Scientist: The target is the thioredoxin domain of Shigella dysenteriae serotype 1 DsbD: WAFGATHTAQTQTHLNFTQIKTVDELNQALVEAKGKPVMLDLYADWCVACKEFEKYTFSDPQVQKALADTVLLQANVTANDAQDVALLKHLNVLGLPTILFFDGQGQEHPQARVTGFMDAETFSAHLRDRQP

The starting antibody Fv, numbered sequentially along each chain, is: VH: QVQLVQSGAEVKKPGSSVKVSCKASGYSFTFNEVNWVRQAPGQGLEYLGIINPFSGFTNYNEKFKGRVTITADKSTSTAYMELSSLRSEDTAVYYCARLVQSPPGGFYSEYVWGQGTMVTVSS VL: DVVMTQSPLSLPVTLGQPASISCRSSQSLKSKYGNTLLYWFQQRPGQSPRRLIYQGSKLDSGVPDRFSGSGSGTDFTLKISRVEAEDVGVYYCMQILETPLTFGQGTKLEIK

Folding the sequences together gives this model.
Amino acid sequence: WAFGATHTAQTQTHLNFTQIKTVDELNQALVEAKGKPVMLDLYADWCVACKEFEKYTFSDPQVQKALADTVLLQANVTANDAQDVALLKHLNVLGLPTILFFDGQGQEHPQARVTGFMDAETFSAHLRDRQP
Amino acid sequence: QVQLVQSGAEVKKPGSSVKVSCKASGYSFTFNEVNWVRQAPGQGLEYLGIINPFSGFTNYNEKFKGRVTITADKSTSTAYMELSSLRSEDTAVYYCARLVQSPPGGFYSEYVWGQGTMVTVSS
Amino acid sequence: DVVMTQSPLSLPVTLGQPASISCRSSQSLKSKYGNTLLYWFQQRPGQSPRRLIYQGSKLDSGVPDRFSGSGSGTDFTLKISRVEAEDVGVYYCMQILETPLTFGQGTKLEIK
């Protein structure tokens, strides 16, 4: 097409996140990542920027390619229940959106946290710059 | 307690600019977005835009393109909204608000609107 | 943009009687996880808005239980079972599906 609009080819528009709920589930998932980097997306339905990440950033092929070897975890904290509060307190999360990054040894790199919306170009650059 | 305290009322002439401040307390300003909303006399609520204080990222309602600028100062926990090229129809109460909030009873579950700032544009 | 439409825009009510306010959205406000992305606000004269209802039907902290919200998809209703003098003000629905956040026109509730 003069179909520069992206209407075909990338009908796959989302990342496949493994859902976690509790601190114990997070710790287990970090162990099971077996040396791969981990990204934890903290999500809520009442969080507009979280939905903007899904619509504009996580749907982008370059972002998806950059995350191909990353274990993708998501905690859905929409309920804001005691387990959600405990997880967020454990992670010292002060607001949404928040995306956390752990290395292959399960250690978080707090300086790499994303705490506001980023478009696909900005987020791809962030993913590249968090390496060392 | 969570608070958003805005600067005082302003009277402006057409063609000038106004800058409204919004000081946050009682929560982590840096990691929480600030929204700006206005309400003209006898009219409903109208969204202006949003800033993420950590990244500085902004998104504006297209209706106000080129006239609105939203900024944040992390060191003072203060957001600012500047509207330029003022017209009489910009006469309104301007609110800052924390609109991204959880259900009550959980982490950072409080939402808050500032008290509003009346901006009157008249010759 | 998501267009929010309220009716009625003016609602005179006899004290102690019920009131009902309708809100319709131009697209579904149901998230992919099943929650309704709609808030109801009350704005008393001279005050900033106060949230009454979150997720379409859930009562915010400190809101009297004479208020209730219902509906899903594109059609929503705010009800007051017995209107009291303190309920005078303007009521707005607001969608949180996407930016720009958008509001209904408002419904002015008055005691007749």
């Amino acid at each position: 097409w003069a179909f520069g609009a992206t209407h075909t080819a990338q009908t796959q528009t989302h990342l496949n996140f493994t859902q976690i709920k509790t601190v114990d589930e997070l710790n287990q998932a970090l162990v099971e990542a077996k040396g791969k980097p981990v990204m934890l997306d903290l999500y809520a339905d009442w969080c507009v920027a979280c939905k903007e990440f899904e619509k504009y950033t996580f749907s982008d092929p370059q972002v998806q390619k950059a995350l191909a070897d990353t274990v993708l975890l998501q905690a859905n904290v929409t309920a804001n229940d005691a387990q959600d509060v405990a997880l967020l307190k454990h992670l010292n999360v002060l607001g949404l959106p928040t995306i956390l990054f752990f290395d292959g040894q399960g250690q978080e790199h707090p300086q790499a946290r994303v705490t506001g919306f980023m478009d696909a170009e900005t987020f791809s650059a962030h993913l590249r710059d968090r390496q060392p | 307690q969570v608070q958003l305290v805005q600067s005082g009322a302003e009277v402006k002439k057409p063609g000038s600019s106004v800058k409204v401040s919004c000081k946050a307390s009682g929560y982590s300003f840096t990691f929480n977005e600030v929204n700006w909303v206005r309400q003209a006399p006898g009219q409903g609520l109208e969204y202006l835009g949003i800033i993420n204080p950590f990244s500085g990222f902004t998104n504006y309602n297209e209706k106000f393109k080129g006239r609105v600028t939203i900024t944040a100062d992390k060191s003072t926990s203060t957001a600012y909204m500047e509207l330029s090229s003022l017209r009489s129809e910009d006469t309104a109460v301007y609110y800052c608000a924390r609109l991204v909030q959880s259900p009550p009873g959980g982490f950072y579950s409080e939402y808050v609107w500032g008290q509003g700032t009346m901006v009157t544009v008249s010759s | 943009d998501v267009v929010m439409t309220q009716s009625p825009l003016s609602l005179p009510v006899t004290l102690g009687q019920p009131a009902s306010i309708s809100c319709r959205s131009s697209q579904s406000l149901k998230s992919k996880y099943g929650n309704t992305l709609l808030y109801w606000f009350q704005q008393r004269p001279g005050q900033s808005p106060r949230r009454l209802i979150y997720q379409g039907s859930k009562l915010d902290s400190g809101v009297p239980d004479r208020f209730s919200g219902s509906g899903s998809g594109t059609d929503f209703t705010l009800k007051i079972s017995r209107v009291e003098a303190e309920d005078v003000g303007v009521y707005y629905c607001m969608q949180i599906l996407e930016t720009p956040l958008t509001f209904g026109q408002g419904t002015k509730l008055e005691i007749k």

Colleague: Every structure and binding effect here is a computational prediction, not a measurement.

Scientist: If light E98W were built, would it outbind the starting design?

Colleague: Probably not; it's predicted to fall short. Light Glu98 forms a salt bridge with target Lys55, whereas uncharged tryptophan finds no lasting partner, and the antibody shifts position.

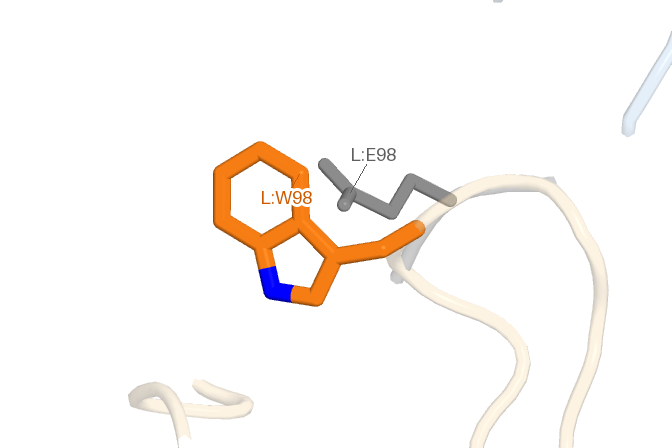
Light E98W, old binder overlaid on the new pose, with the old side chain gray and the new orange; target residues, otherwise blue, are too distant to draw. Dashes in these pictures mark polar contacts in a single prediction; some don't hold up in repeat predictions, and the text doesn't count them.

Scientist: Tell me whether heavy S102D binds better or worse than the baseline.

Colleague: Slightly worse, by prediction. Aspartate still touches target Trp46 but loses serine's hydrogen bond to target Asn80. Nearby backbone bonds to that asparagine also disappear, which may contribute.

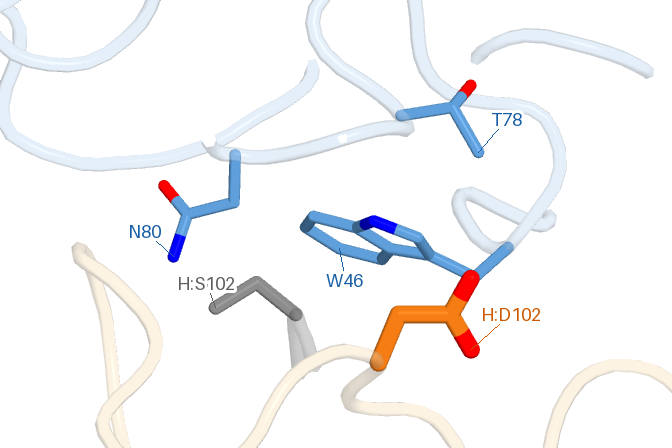
Heavy S102D with target Trp46, Thr78 and Asn80.

Scientist: Which describes heavy N52Q, a stronger binder or a weaker one?

Colleague: A stronger one in the predictions, so it becomes the baseline. Asparagine rests against target Gly116; glutamine hydrogen-bonds to the backbone of target Leu96. The pose shifts, bringing heavy Ile50 and Phe57 onto target Val48 while giving up bonds to target Asn80. The longer reach and added hydrophobic contact plausibly outweigh that loss.

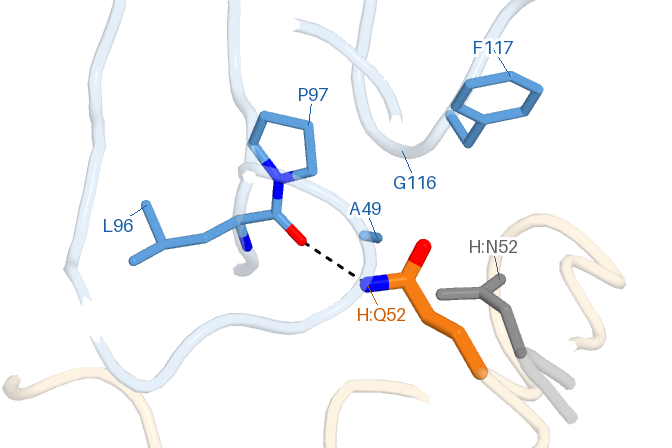
Heavy N52Q, old binder overlaid on the new pose, with target Leu96, Gly116 and Phe117.

Scientist: What's heavy S102A likely to do to binding?

Colleague: Likely nothing. In this baseline, serine only grazes target Trp46, so its hydroxyl seems dispensable. Alanine fits against target Trp46 and Asn80, but we keep serine.

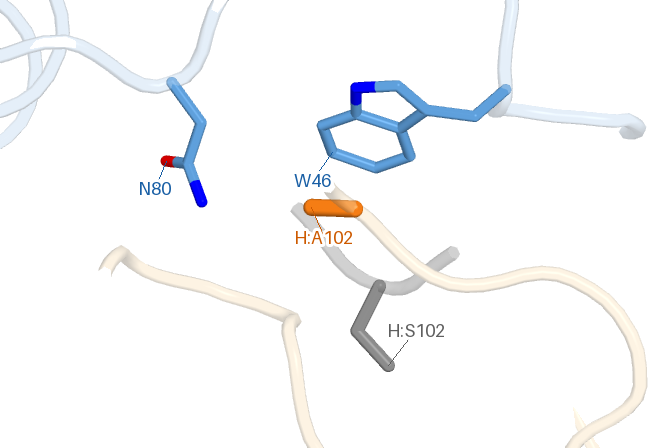
Heavy S102A, old binder overlaid on the new pose, with target Trp46 and Asn80.

Scientist: Should I prioritize heavy P103M and F107E together with light Y33Q?

Colleague: No, predicted binding falls. Methionine trades proline's contact with target Trp46 for a wider patch including target Leu88 and Val93. Neither residue at heavy 107 engages steadily. Light Gln33 bonds to target Asn76 but gives up tyrosine's contacts with target Tyr43, Glu54 and Gln74, and light Lys32 loses its salt bridge to that glutamate. Those losses may matter, though this round can't single out one replacement.

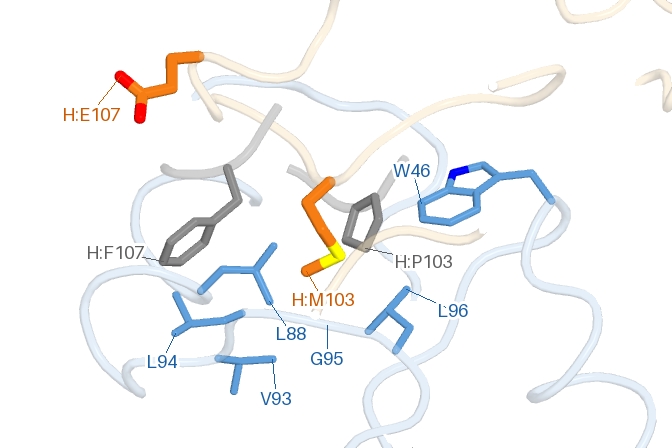
Heavy P103M and F107E with target Trp46, Leu88, Val93 and Leu96.

Scientist: Assuming heavy S55Q were made, would it beat the baseline?

Colleague: Probably not; they're expected to be even. Serine touches target Gly116 and glutamine touches target Met118 instead, apparently a fair exchange.

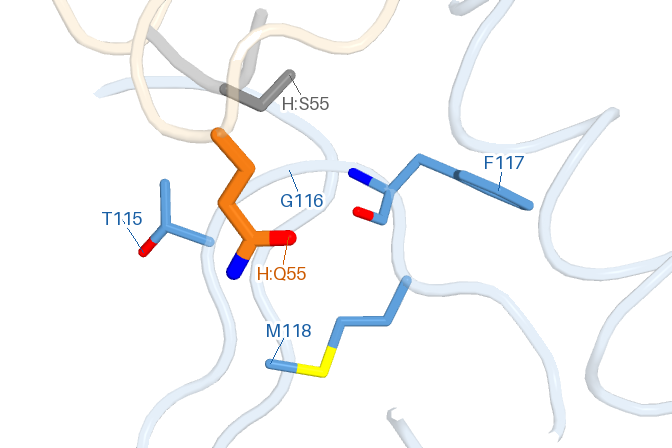
Heavy S55Q with target Gly116 and Met118.

Scientist: Does heavy S55H leave binding better or worse?

Colleague: Far worse, as modelled. Histidine keeps the target Gly116 contact, reaches target Met118 and bonds to the backbone of target Thr115. But the antibody moves: heavy Gln52 loses its bond to target Leu96, and heavy Ile50 and Phe57 leave target Val48. A rigid ring may be harder to accommodate here than flexible glutamine.

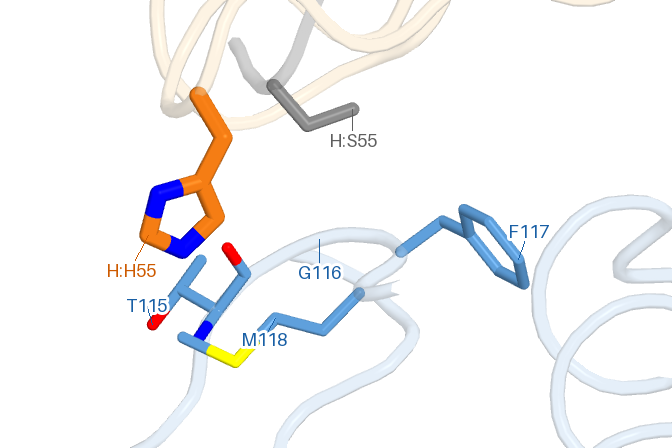
Heavy S55H with target Thr115, Gly116 and Met118.

Scientist: Is heavy S109P a stronger or weaker binder than the baseline?

Colleague: It's predicted to be stronger, and we carry it forward. Neither serine nor proline contacts the target steadily, but heavy Phe107 now meets target Leu88 and Val93, and its backbone bonds to target Asn80. Proline restricts backbone motion, so it may hold CDR-H3 in a useful shape.

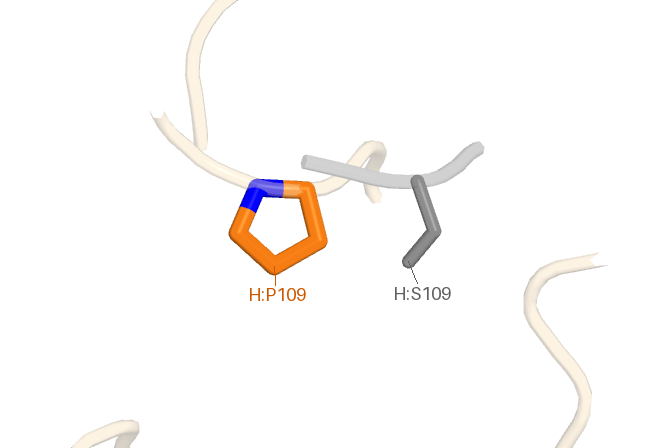
Heavy S109P, with no target residue near enough to draw.

Scientist: What are heavy F57Y, P104D and G105N together likely to do?

Colleague: Likely nothing to predicted binding. Tyrosine bonds to target Glu52 but loses phenylalanine's contacts with target Val48 and Ala49. At two previously unengaged positions, aspartate forms a salt bridge with target Lys89 and asparagine bonds to target Asn80. Heavy Phe107 also loses its hydrophobic contacts, so polar gains may merely offset lost packing.

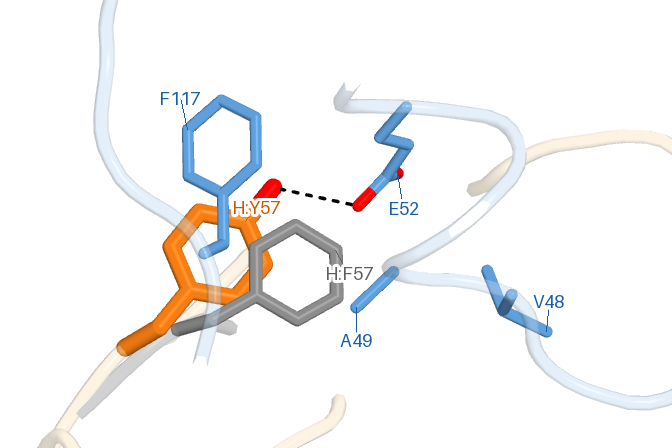
Heavy F57Y with target Val48, Ala49, Glu52 and Phe117.

Scientist: Should I prioritize heavy F57Y alone?

Colleague: No particular reason; computed binding is about the same. The added hydroxyl again allows a bond to target Glu52, while the ring leaves target Val48, perhaps cancelling the benefit.

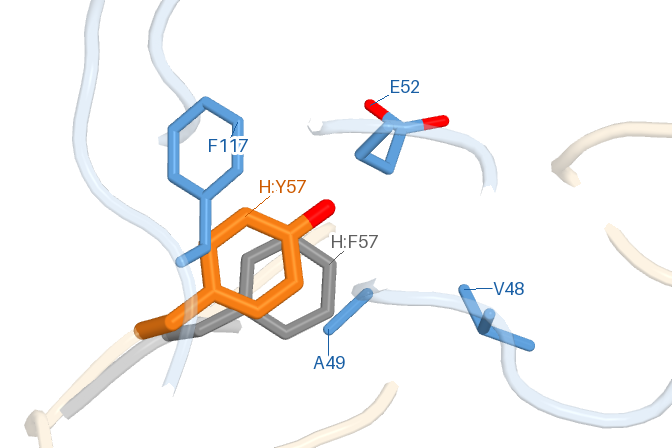
Heavy F57Y beside target Val48, Ala49, Glu52 and Phe117.

Scientist: If we combined heavy F31L, F57L and V100M, would that beat the baseline?

Colleague: It's predicted to fall far short. Heavy Leu31 keeps phenylalanine's contacts with target Leu94 and Thr115. Heavy Leu57 retains only target Phe117, losing Val48, Ala49 and Glu52, and heavy position 100 switches from target Trp46 to Val48. Heavy Gln52 also loses its bond to target Leu96. Removing the broad ring at heavy 57 could be costly, but no replacement is isolated.

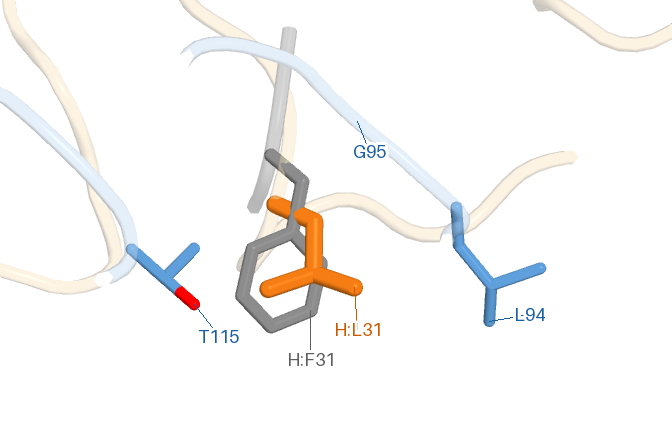
Heavy F31L with target Leu94, Gly95 and Thr115.

Scientist: Tell me whether heavy Y108G makes binding better or worse.

Colleague: Neither; modelled binding looks about equal. Tyrosine lies against target Trp46, Leu88, Gly95 and Leu96, and glycine keeps none of that. Heavy Ser102 gains hydrogen bonds to target Trp46, Thr78 and Asn80, suggesting the loop compensates.

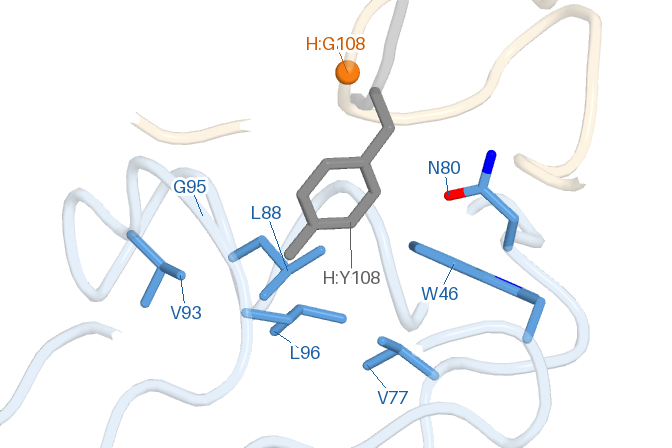
Heavy Y108G with target Trp46, Leu88, Gly95 and Leu96.

Scientist: Which fits heavy P104D by itself, stronger or weaker?

Colleague: Neither; it's expected to bind equivalently. Proline has no steady partner, while aspartate's backbone bonds to target Asn80. Heavy Phe107 loses its own bond there, so this looks like a swap. The earlier salt bridge doesn't recur.

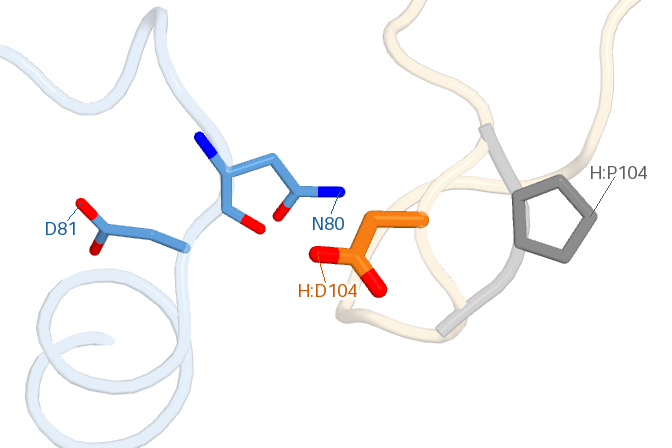
Heavy P104D with target Asn80 and Asp81.

Scientist: What's the likely effect of heavy F107I?

Colleague: Essentially no change in predicted binding. Isoleucine lacks the backbone bond to target Asn80 but still covers target Leu88 and Val93, a patch that apparently accepts either hydrophobic side chain.

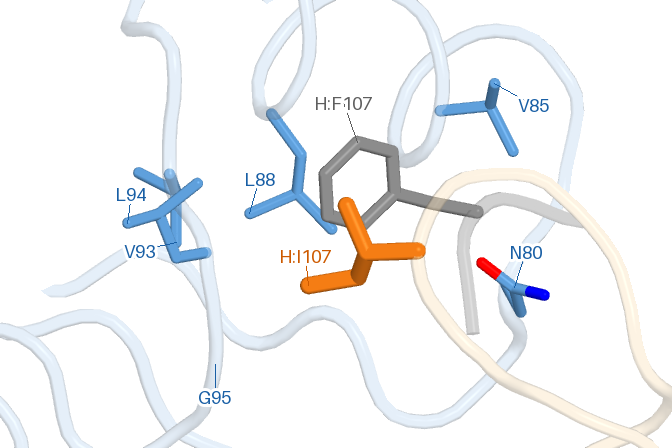
Heavy F107I with target Asn80, Leu88 and Val93.

Scientist: Does light I96Y deserve priority?

Colleague: Not particularly; expected binding stays level. Tyrosine preserves isoleucine's contacts with target Trp46 and Lys51, bonds to that tryptophan's backbone and reaches target Val48. Some heavy-chain contacts slip away, possibly balancing the gains.

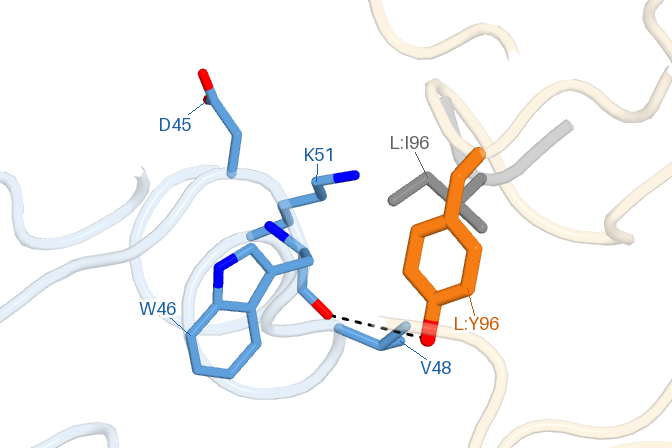
Light I96Y with target Trp46, Val48 and Lys51.

Scientist: Assuming heavy S55G were built with light Y33H and L101F, would it beat the baseline?

Colleague: Most likely, by a slight predicted margin, and all three join the baseline. Glycine drops serine's contacts with target Gly116 and Phe117. Histidine stays against target Tyr43 and meets Asn76, but loses tyrosine's bonds to target Glu54 and Gln74. Light Phe101 reaches target Val48, where leucine has no steady contact. That hydrophobic addition may help, though this round can't assign credit.

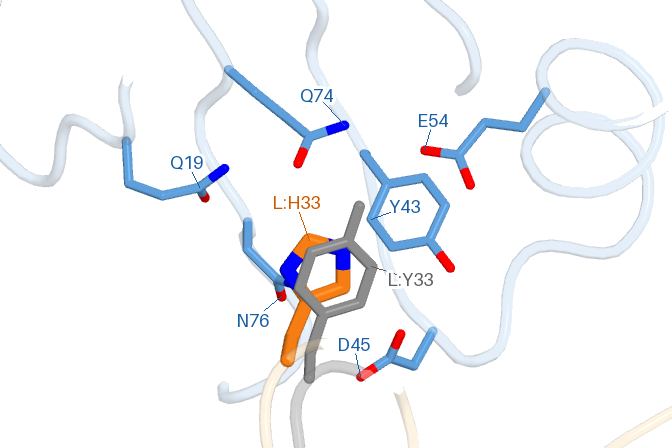
Light Y33H with target Tyr43, Glu54, Gln74 and Asn76.

Scientist: Do heavy N32G, F57Y and Y108G together leave binding better or worse?

Colleague: Neither; the prediction is about equal, so the baseline stands. Heavy position 32, previously unengaged, just brushes target Trp46. Heavy Tyr57 bonds to target Glu52 but leaves Phe117, and heavy Gly108 surrenders tyrosine's packing. Heavy Phe31 moves onto target Trp46 and Leu88, perhaps filling the vacancy.

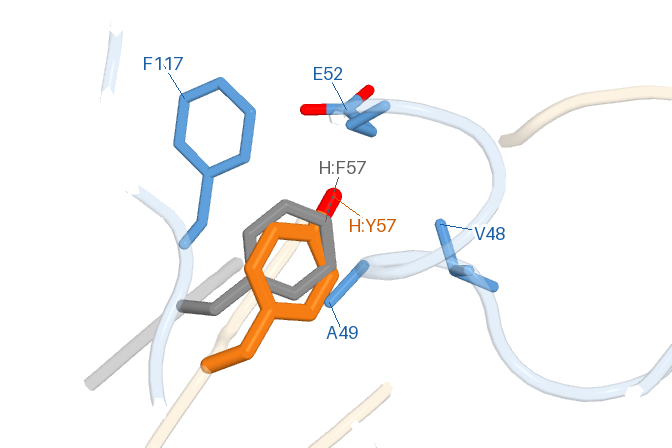
Heavy F57Y near target Val48, Ala49, Glu52 and Phe117.

Scientist: Which design is best overall?

Colleague: The one carrying heavy N52Q, S55G and S109P with light Y33H and L101F, predicted to bind far better than the start: VH: QVQLVQSGAEVKKPGSSVKVSCKASGYSFTFNEVNWVRQAPGQGLEYLGIIQPFGGFTNYNEKFKGRVTITADKSTSTAYMELSSLRSEDTAVYYCARLVQSPPGGFYPEYVWGQGTMVTVSS VL: DVVMTQSPLSLPVTLGQPASISCRSSQSLKSKHGNTLLYWFQQRPGQSPRRLIYQGSKLDSGVPDRFSGSGSGTDFTLKISRVEAEDVGVYYCMQILETPFTFGQGTKLEIK

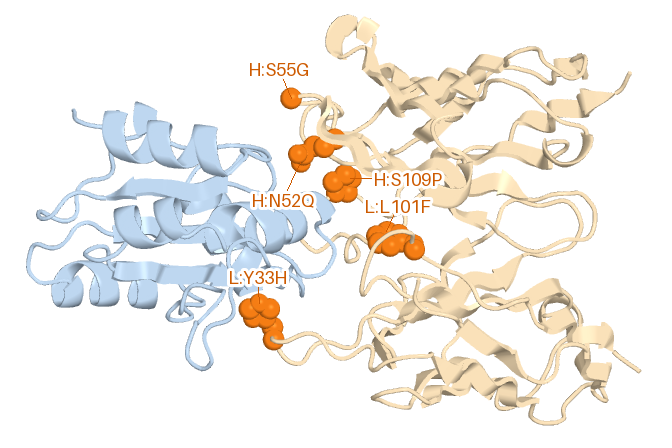
The final complex, target pale blue and binder pale orange, with side chains that differ from the start as orange spheres.

Scientist: So what does this target want from a binder?

Colleague: The predictions favor hydrophobic cover for target Val48, from heavy Ile50, heavy Phe57 and light Phe101, and for target Trp46, from heavy Val100 and light Ile96. They favor glutamine at heavy 52, reaching the backbone of target Leu96, and proline at heavy 109, possibly steadying CDR-H3 against target Asn80, Leu88 and Val93. Polar contacts complete the modelled interface: light Ser31 and Asn35 with target Asp45, and light Lys32 with target Glu54.

Heavy 57 accepts phenylalanine or tyrosine, heavy 107 phenylalanine or isoleucine, and heavy 108 even glycine, while heavy 55 suits something small or flexible. The predictions argue against histidine at heavy 55, tryptophan for light Glu98 and, mildly, aspartate at heavy 102. Leucine at heavy 57 is suspect, though seen only in combination. Extra hydrogen bonds seem to offer little when existing packing is lost.